Nanobody substitutions against an OsmC-like protein

The target is an OsmC-like protein from Brevibacillus, possibly a single domain of it. The site spans several beta strands, along with neighbouring helices and loops.

Target sequence: MQFTQMNQNLQTTLPYGNLTISSDRQQGFKPIDLLVSAIAGCSQIVFTRILEKKRISYNSLTLHVDAVQSENAPNPLTKISLIYTITGSDLVQEKLDKALRLVPPNCTIIQSLHPNTEVVEQVIISKA

Starting nanobody, 122 residues: EVQLLESGGGLVQPGGSLRLSCAASGFTFKEYFMSWVRQAPGKGPEWVSGIMFKSGNTYYADSVKGRFTISRDNSKNTLYLQMNSLRAEDTAVYYCAKYGGIRSAEPGSLYRGQGTLVTVSS

Co-folded model of the target and the binder:
């Protein structure tokens, strides 16, 4: 991958599209937001793959993420909480909980985080 | 260490209301998703409600949606559950709960207090 500096921002072309990285959210994506997005994306990809293998059908899946950075410079990510809400007609909470517990050990991005970064995942069945 | 102390349970008639409180200490309360979990006599635990720490998003089991309201006060390290329109099937011990991380120094386990008993009976 090649990254080029432009107006003090960093730009690259990835297979899916162009990416601009900036310390200013109005000019590009902040590095921390990209890290959080990568964690969320990896978790969702693994979770939905596990749900498919277990033949668990659902109508919708939404992921809410809150993240915490240390107050001490350089402010590393110390905690991330991933809360799924899932809708469907035949969902069983115990089966979903078991499937979700398989996500962190099978998620490349979660496994790449500093060992002290705490990762919490939960899934909540919601009706419309 | 992690300490969660529930209070506010009691005996109430059907249709009545109770407000539960949970005093938290031994961890940075404002950085955790917090939950209420209940266990009826002779039954397994049931997740009731949860609240996010940054966005403030709230979540409810279908059995309590519209009747219960979760809230938190991060300045007081306190979690609340307002329970309205109580029914006999709401009778349970109610626990304040926090999950530990999987890939941190803390084990990936559920932390609960000793609970507070809510009895809904005529």
């Amino acid at each position: 991958m090649q990254f080029t500096q432009m107006n003090q921002n960093l730009q690259t072309t990835l297979p899916y599209g162009n990416l601009t990285i900036s310390s200013d959210r109005q000019q590009g994506f902040k590095p921390i937001d990209l890290l959080v997005s990568a964690i969320a994306g990896c978790s969702q990809i693994v979770f939905t793959r596990i749900l498919e293998k277990k033949r668990i059908s659902y109508n919708s899946l939404t992921l809410h993420v809150d993240a915490v950075q240390s107050e001490n410079a350089p402010n590393p990510l110390t905690k991330i909480s991933l809360i799924y809400t899932i809708t469907g007609s035949d969902l069983v909470q115990e089966k979903l909980d078991k499937a979700l517990r398989l996500v962190p050990p099978n998620c490349t991005i979660i496994q790449s985080l500093h060992p002290n970064t705490e990762v919490v995942e939960q899934v909540i069945i919601s009706k419309a | 260490e992690v300490q969660l102390l529930e209070s506010g349970g009691g005996l109430v008639q059907p249709g009545g209301s109770l407000r539960l409180s949970c005093a938290a200490s031994g961890f940075t309360f404002k950085e955790y998703f917090m939950s209420w979990v209940r266990q009826a006599p002779g039954k397994g635990p049931e997740w009731v409600s949860g609240i996010m720490f940054k966005s403030g998003n709230t979540y409810y089991a279908d059995s309590v949606k519209g009747r219960f309201t979760i809230s938190r006060d991060n300045s007081k390290n306190t979690l609340y559950l307002q329970m309205n329109s109580l029914r006999a099937e709401d009778t349970a011990v109610y626990y304040c709960a926090k999950y530990g991380g999987i890939r941190s120094a803390e084990p990936g386990s559920l932390y609960r207090g000793q609970g507070t008993l809510v009895t809904v009976s005529s």

Each chain is numbered sequentially, without an antibody numbering scheme. Every structure and binding verdict here comes from computation, not experiment.

Is phenylalanine 53 to arginine, in the nanobody's CDR2, a neutral change for binding? Prediction: no, it is detrimental. Phe53 rests against the target's Asp66, Val68 and Ser81. Arginine might seem a natural partner for aspartate, but the mutant has no reliable modelled pose, so we can only suspect that the ring's packing matters more. The starting design remains the running best.

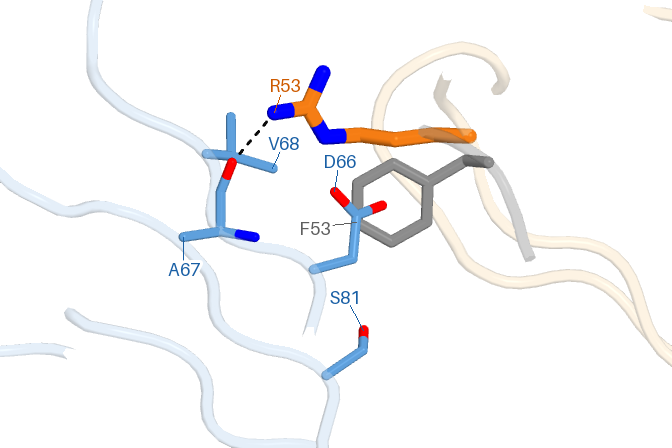
Phenylalanine 53 to arginine, old side chain gray and new orange, with target Asp66, Val68 and Ser81 in blue. Throughout, dashed lines are the polar contacts of just the one model drawn; only those that persist from model to model count as bonds in the text.

What happens to binding with methionine 52 to phenylalanine and asparagine 57 to glutamate, both in CDR2? Prediction: it likely stays put. Met52 lies against target His64, Asp66 and Ile83, while Asn57 only grazes His64. The new side chains cannot be placed with confidence, leaving the tie unexplained. Neither is kept.

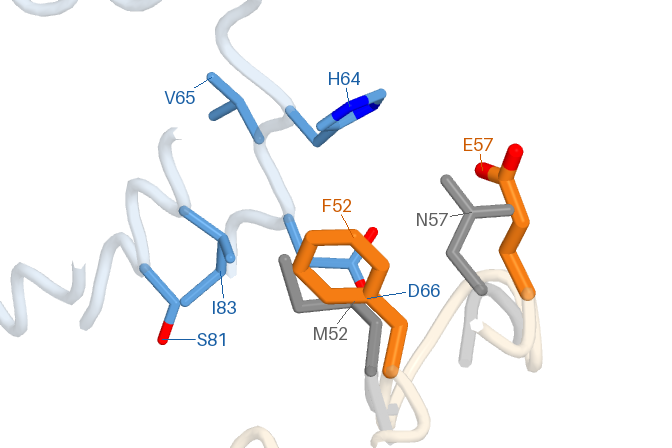
Methionine 52 to phenylalanine and asparagine 57 to glutamate, with target His64, Asp66 and Ile83.

Would you expect serine 35 to methionine, tyrosine 59 to histidine and glycine 101 to glutamate, one in each CDR, to help engagement? Prediction: no, they should hinder it. Tyr59 hydrogen-bonds to target His64 and covers Ile83, Thr85 and Ile124. Gly101 bonds through its backbone to target Glu118, and Ser35 hardly reaches Gln122. With no dependable pose, the blame cannot be divided, and all three are dropped.

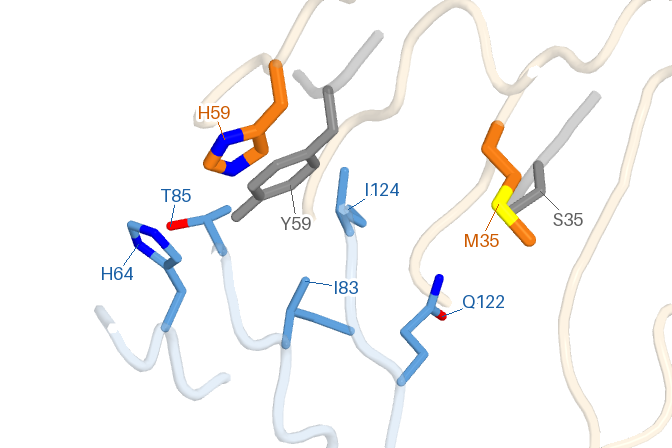
Tyrosine 59 to histidine and serine 35 to methionine, with target His64, Ile83, Gln122 and Ile124.

Is isoleucine 102 to lysine, in CDR3, affinity-enhancing, affinity-reducing or neutral? Prediction: affinity-enhancing. Ile102 touches target Pro104 and pairs backbones with Val119, whereas lysine holds no lasting contact, so the contacts do not explain the gain. This mutant becomes the running best.

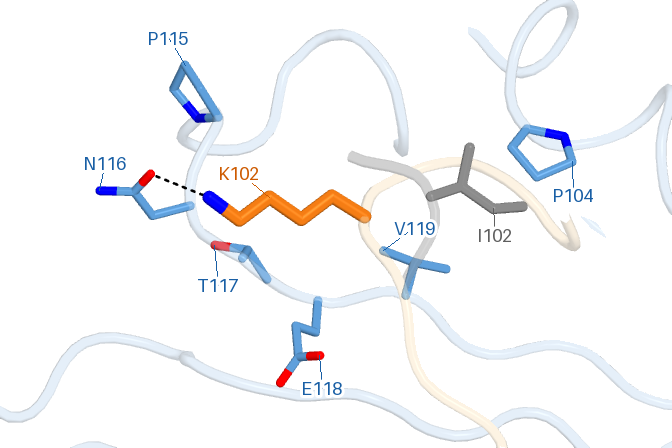
Isoleucine 102 to lysine, with target Pro104, Glu118 and Val119.

Is glutamate 106 to glycine, also in CDR3, neutral as far as binding goes? Prediction: no, it is strongly beneficial. Glu106 has no stable partner, but Gly106 makes a backbone-to-backbone hydrogen bond with target Glu121. Lys102 now pairs likewise with target Val119, and Tyr99 bonds to target Gln122, though a few contacts elsewhere lapse. Glycine's flexibility, or the removal of a negative charge near target Asp97 and Glu121, may let the loop settle along the strand. We carry it forward.

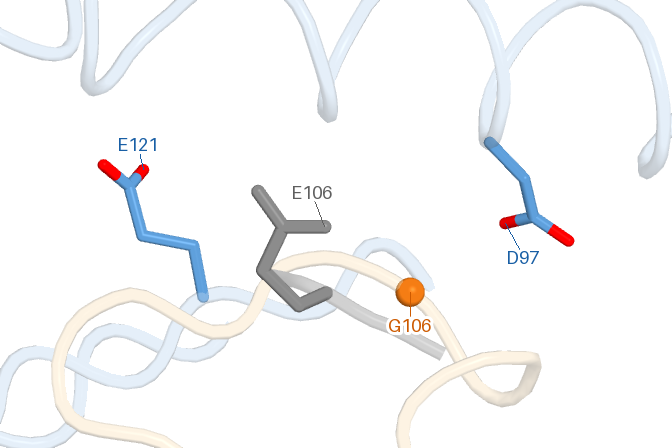
Glutamate 106 to glycine, the old binder overlaid on the new pose, with target Asp97 and Glu121.

What happens to binding with tyrosine 32 to phenylalanine and serine 35 to asparagine in CDR1, plus lysine 54 to asparagine in CDR2? Prediction: it likely goes down. Phe32 still meets target Lys79 but, lacking the hydroxyl, loses the bond to Glu118. The binder's Glu31 also loses its salt bridge to Lys79. Positions 35 and 54 keep their contacts, which casts suspicion on position 32 without proving anything. The running best stands.

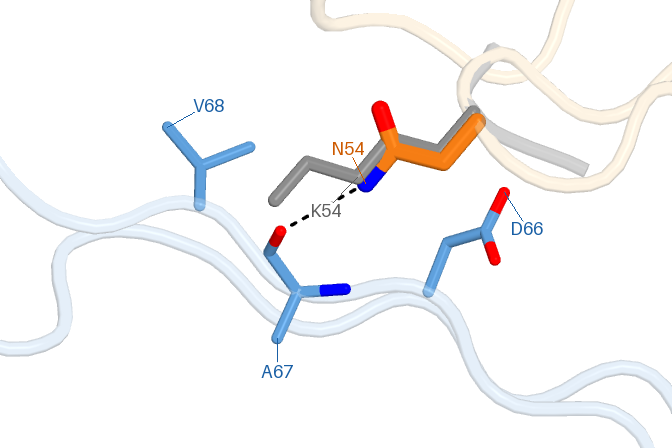
Lysine 54 to asparagine, with target Asp66, Ala67 and Val68.

Would you expect arginine 103 to alanine and alanine 105 to methionine to help CDR3 engage the target? Prediction: no, they should hinder it severely. Arg103 hydrogen-bonds to the backbone of target Ile110 and Thr117; alanine stays in touch with Thr117 and Val119 but no longer reaches Ile110. Ala105 nestles against target Leu100, Arg101 and Pro104, while methionine, perhaps too bulky, finds no stable contact. Either loss could matter, and neither substitution stays.

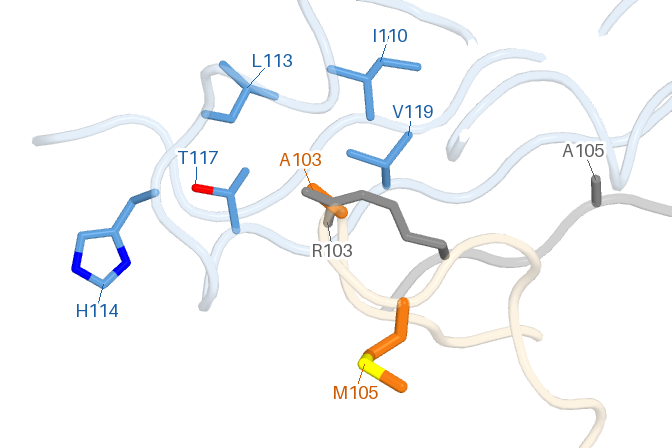
Arginine 103 to alanine and alanine 105 to methionine, the old binder overlaid on the new pose, with target Ile110, Thr117 and Val119.

How would you classify the CDR2 mutant with phenylalanine 53 to methionine, serine 55 to tyrosine and tyrosine 59 to leucine? Prediction: sharply affinity-reducing. It removes the rings lying on target Val68 and Ile83, and adds bulk where Ser55's backbone bonds to target Asp66. Lost packing and crowding are both plausible, but no trustworthy pose emerges to show either. We set it aside.

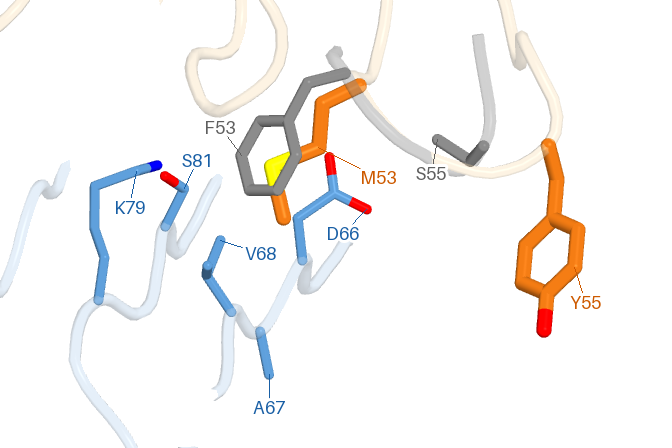
Phenylalanine 53 to methionine and serine 55 to tyrosine, with target Asp66, Val68 and Ser81.

Are tyrosine 32 to asparagine, asparagine 57 to isoleucine and, in CDR3, proline 107 to glutamine neutral together? Prediction: no, they are beneficial. Asn32 hydrogen-bonds to target Lys79, replacing tyrosine's contacts with Lys79 and Glu118. Ile57 packs against target His64, which asparagine merely brushes. Where proline leans on target Asp97, Gln107 bonds to it through the backbone and reaches Gln93 and Gln122. These gains seem to outweigh losses that include the binder's Glu31 salt bridge. No single substitution can claim the credit, and all three join the running best.

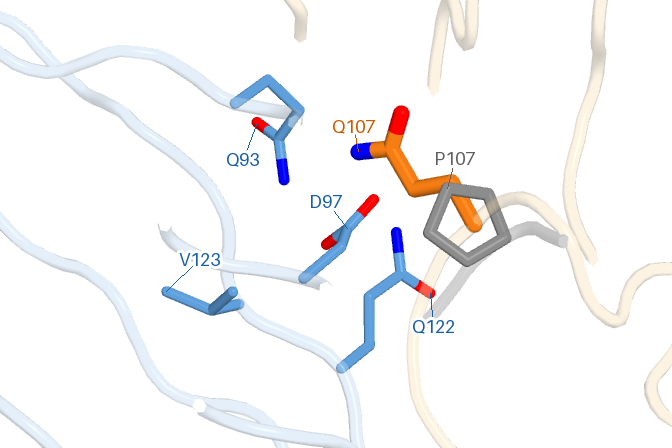
Proline 107 to glutamine, with target Gln93, Asp97 and Gln122.

What happens to binding with phenylalanine 33 to asparagine, in CDR1? Prediction: it likely goes down. Packing against target Ile83 gives way to a hydrogen bond with Ser81. Meanwhile the binder's Met52 and Phe53 leave Ser81, and Tyr99 loses its bond to target Gln122. A small polar group apparently cannot replace the ring's hydrophobic cover, so Phe33 stays.

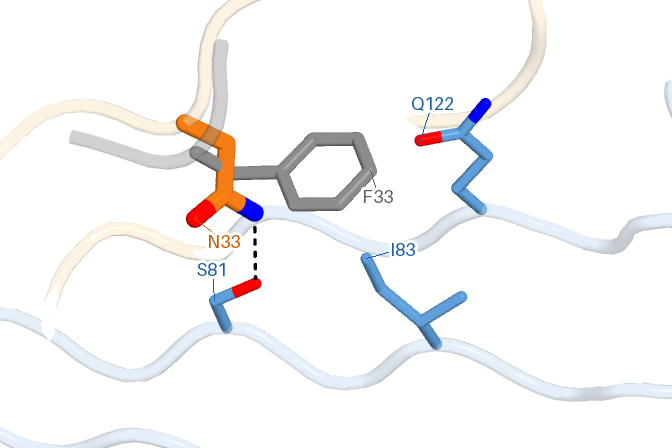
Phenylalanine 33 to asparagine, with target Ser81, Ile83 and Gln122.

Would you expect glutamate 31 to aspartate in CDR1, with glutamine 107 to leucine, to help? Prediction: yes, it should help. Asp31 retains the contacts with target Val68 and Lys79, and Leu107 those with target Gln93, Asp97 and Gln122. Leucine may be cheaper to bury than glutamine, but the unchanged contacts offer no explanation. Both are carried forward.

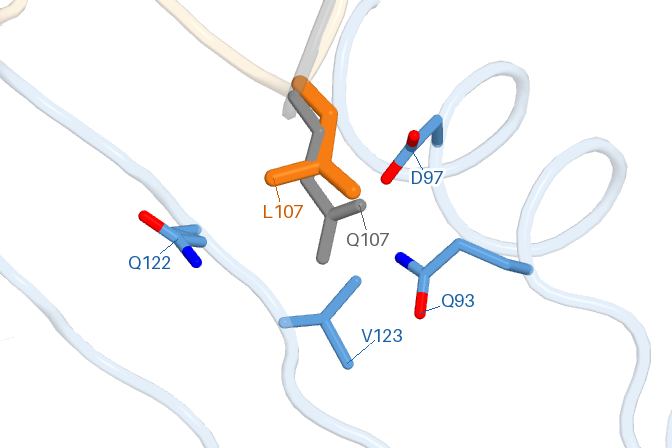
Glutamine 107 to leucine, with target Gln93, Asp97 and Gln122.

Is asparagine 32 to threonine with tyrosine 59 to valine affinity-enhancing, affinity-reducing or neutral? Prediction: strongly affinity-reducing. Thr32 preserves the bond to target Lys79. Val59 keeps target Ile124 but gives up His64 and Ile83, so its short reach is the likelier cause. The running best is unchanged.

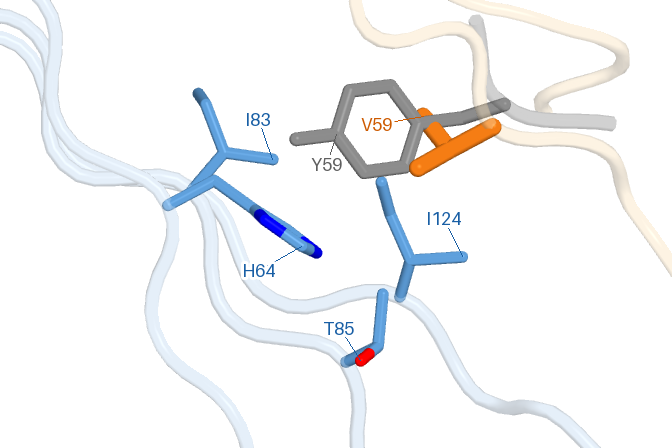
Tyrosine 59 to valine, with target His64, Ile83 and Ile124.

Is it neutral to combine lysine 54 to asparagine, tyrosine 59 to leucine and arginine 103 to lysine? Prediction: no, it is highly detrimental. Asn54 keeps lysine's contacts, but Leu59 trades target Ile83, Ile124 and the His64 hydrogen bond for packing against His64 and Thr85. Lys103 bonds to the target backbone at His114 instead of Ile110 and Thr117, suggesting that charge alone does not reproduce arginine's grip. The effects cannot be separated, and none of the three is kept.

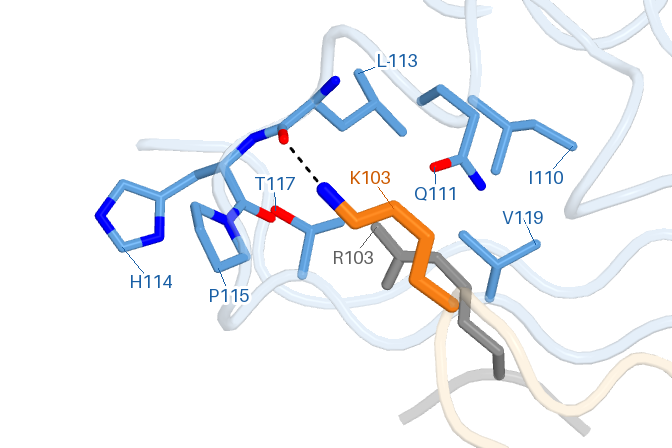
Arginine 103 to lysine, with target Ile110, His114 and Thr117.

What happens to binding with methionine 52 to isoleucine and lysine 54 to glutamate? Prediction: it likely falls steeply. Branched Ile52 holds target His64 and Asp66 but misses Val65, Ser81 and Ile83, which methionine reaches. Glu54 loses the bond to target Ala67 and brings a negative charge beside Asp66, which may repel it. Both are dropped.

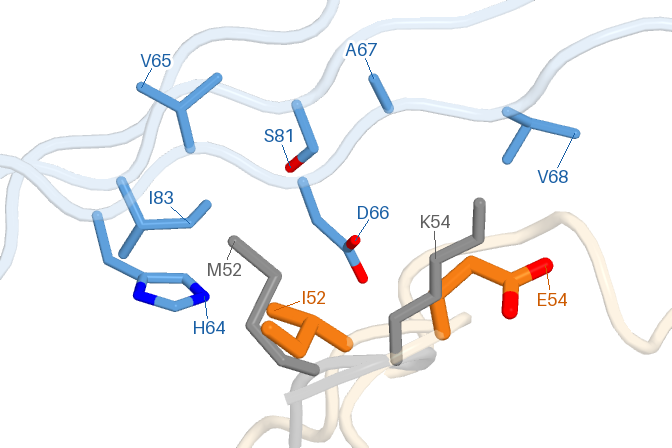
Methionine 52 to isoleucine and lysine 54 to glutamate, with target Asp66, Ala67, Ser81 and Ile83.

Would you expect arginine 103 to asparagine, on its own, to help? Prediction: no, it should greatly hinder engagement. Asn103 touches target Pro104 and pairs backbones with Val119, but arginine's bonds to Ile110 and Thr117 vanish, and the binder's Lys102 loses its own pairing with Val119. Arginine's length and forked, hydrogen-donating tip probably anchor the loop, and it stays.

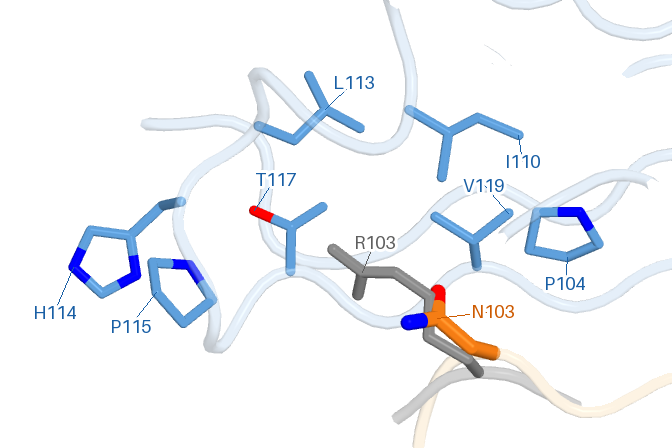
Arginine 103 to asparagine, with target Pro104, Ile110, Thr117 and Val119.

How would you classify asparagine 32 to tyrosine, together with tyrosine 99 to glutamate and lysine 102 to leucine in CDR3? Prediction: affinity-reducing. Tyr32 recovers its bond to target Glu118, and Glu99 gains a salt bridge to target Lys79 while abandoning Gln122. Binder positions 102 and 104, however, both lose backbone bonds to target Val119. The new polar contacts seem not to repay the weakened strand pairing, so the running best holds.

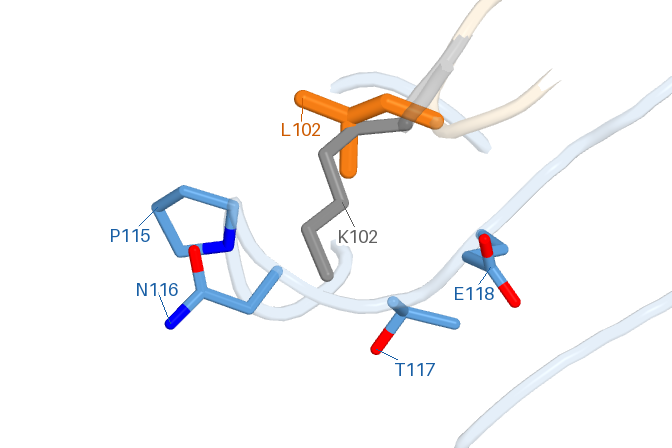
Lysine 102 to leucine, with target Asn116 and Glu118.

Is tyrosine 59 to phenylalanine a neutral change for binding? Prediction: yes, about neutral. The hydrogen bond to target His64 disappears, but the ring lies against His64, Ile83, Thr85 and Ile124. This suggests that the ring matters more than its hydroxyl. With no clear gain, tyrosine is retained.

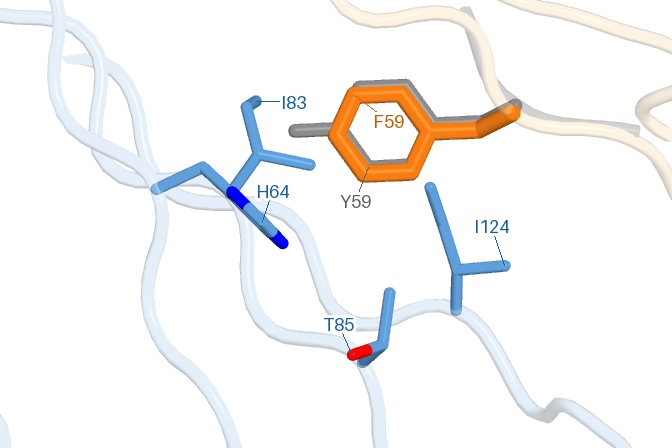
Tyrosine 59 to phenylalanine, with target His64, Ile83, Thr85 and Ile124.

The best design overall carries glutamate 31 to aspartate, tyrosine 32 to asparagine, asparagine 57 to isoleucine, isoleucine 102 to lysine, glutamate 106 to glycine and proline 107 to leucine. It is predicted to bind far better than the start, with a confidently modelled interface.

Final sequence: EVQLLESGGGLVQPGGSLRLSCAASGFTFKDNFMSWVRQAPGKGPEWVSGIMFKSGITYYADSVKGRFTISRDNSKNTLYLQMNSLRAEDTAVYYCAKYGGKRSAGLGSLYRGQGTLVTVSS

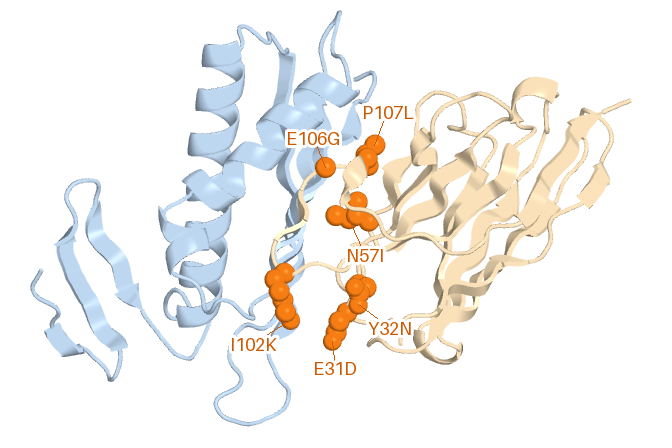
The final complex, target pale blue and binder pale orange, with side chains that differ from the start as orange spheres.

So what does this target want? The predictions favor a CDR3 whose backbone pairs with target Val119 and Glu121, with lysine at 102, glycine at 106 and arginine at 103 reaching the backbone of target Ile110 and Thr117. They also favor aromatic rings at binder positions 33, 53 and 59, over target Val68, Ile83 and Ile124, with tyrosine or phenylalanine serving at 59.

More tentatively, since the evidence comes from combined substitutions, they favor a binder with flexible Met52, small Ala105, aromatic Tyr99, hydrophobic side chains at 57 and 107, and short polar ones at 31 and 32 beside target Lys79. They weigh against shortening Arg103 or putting polar side chains at 33 and 53, and probably against aliphatic residues at 59 or an acid at 54 next to target Asp66.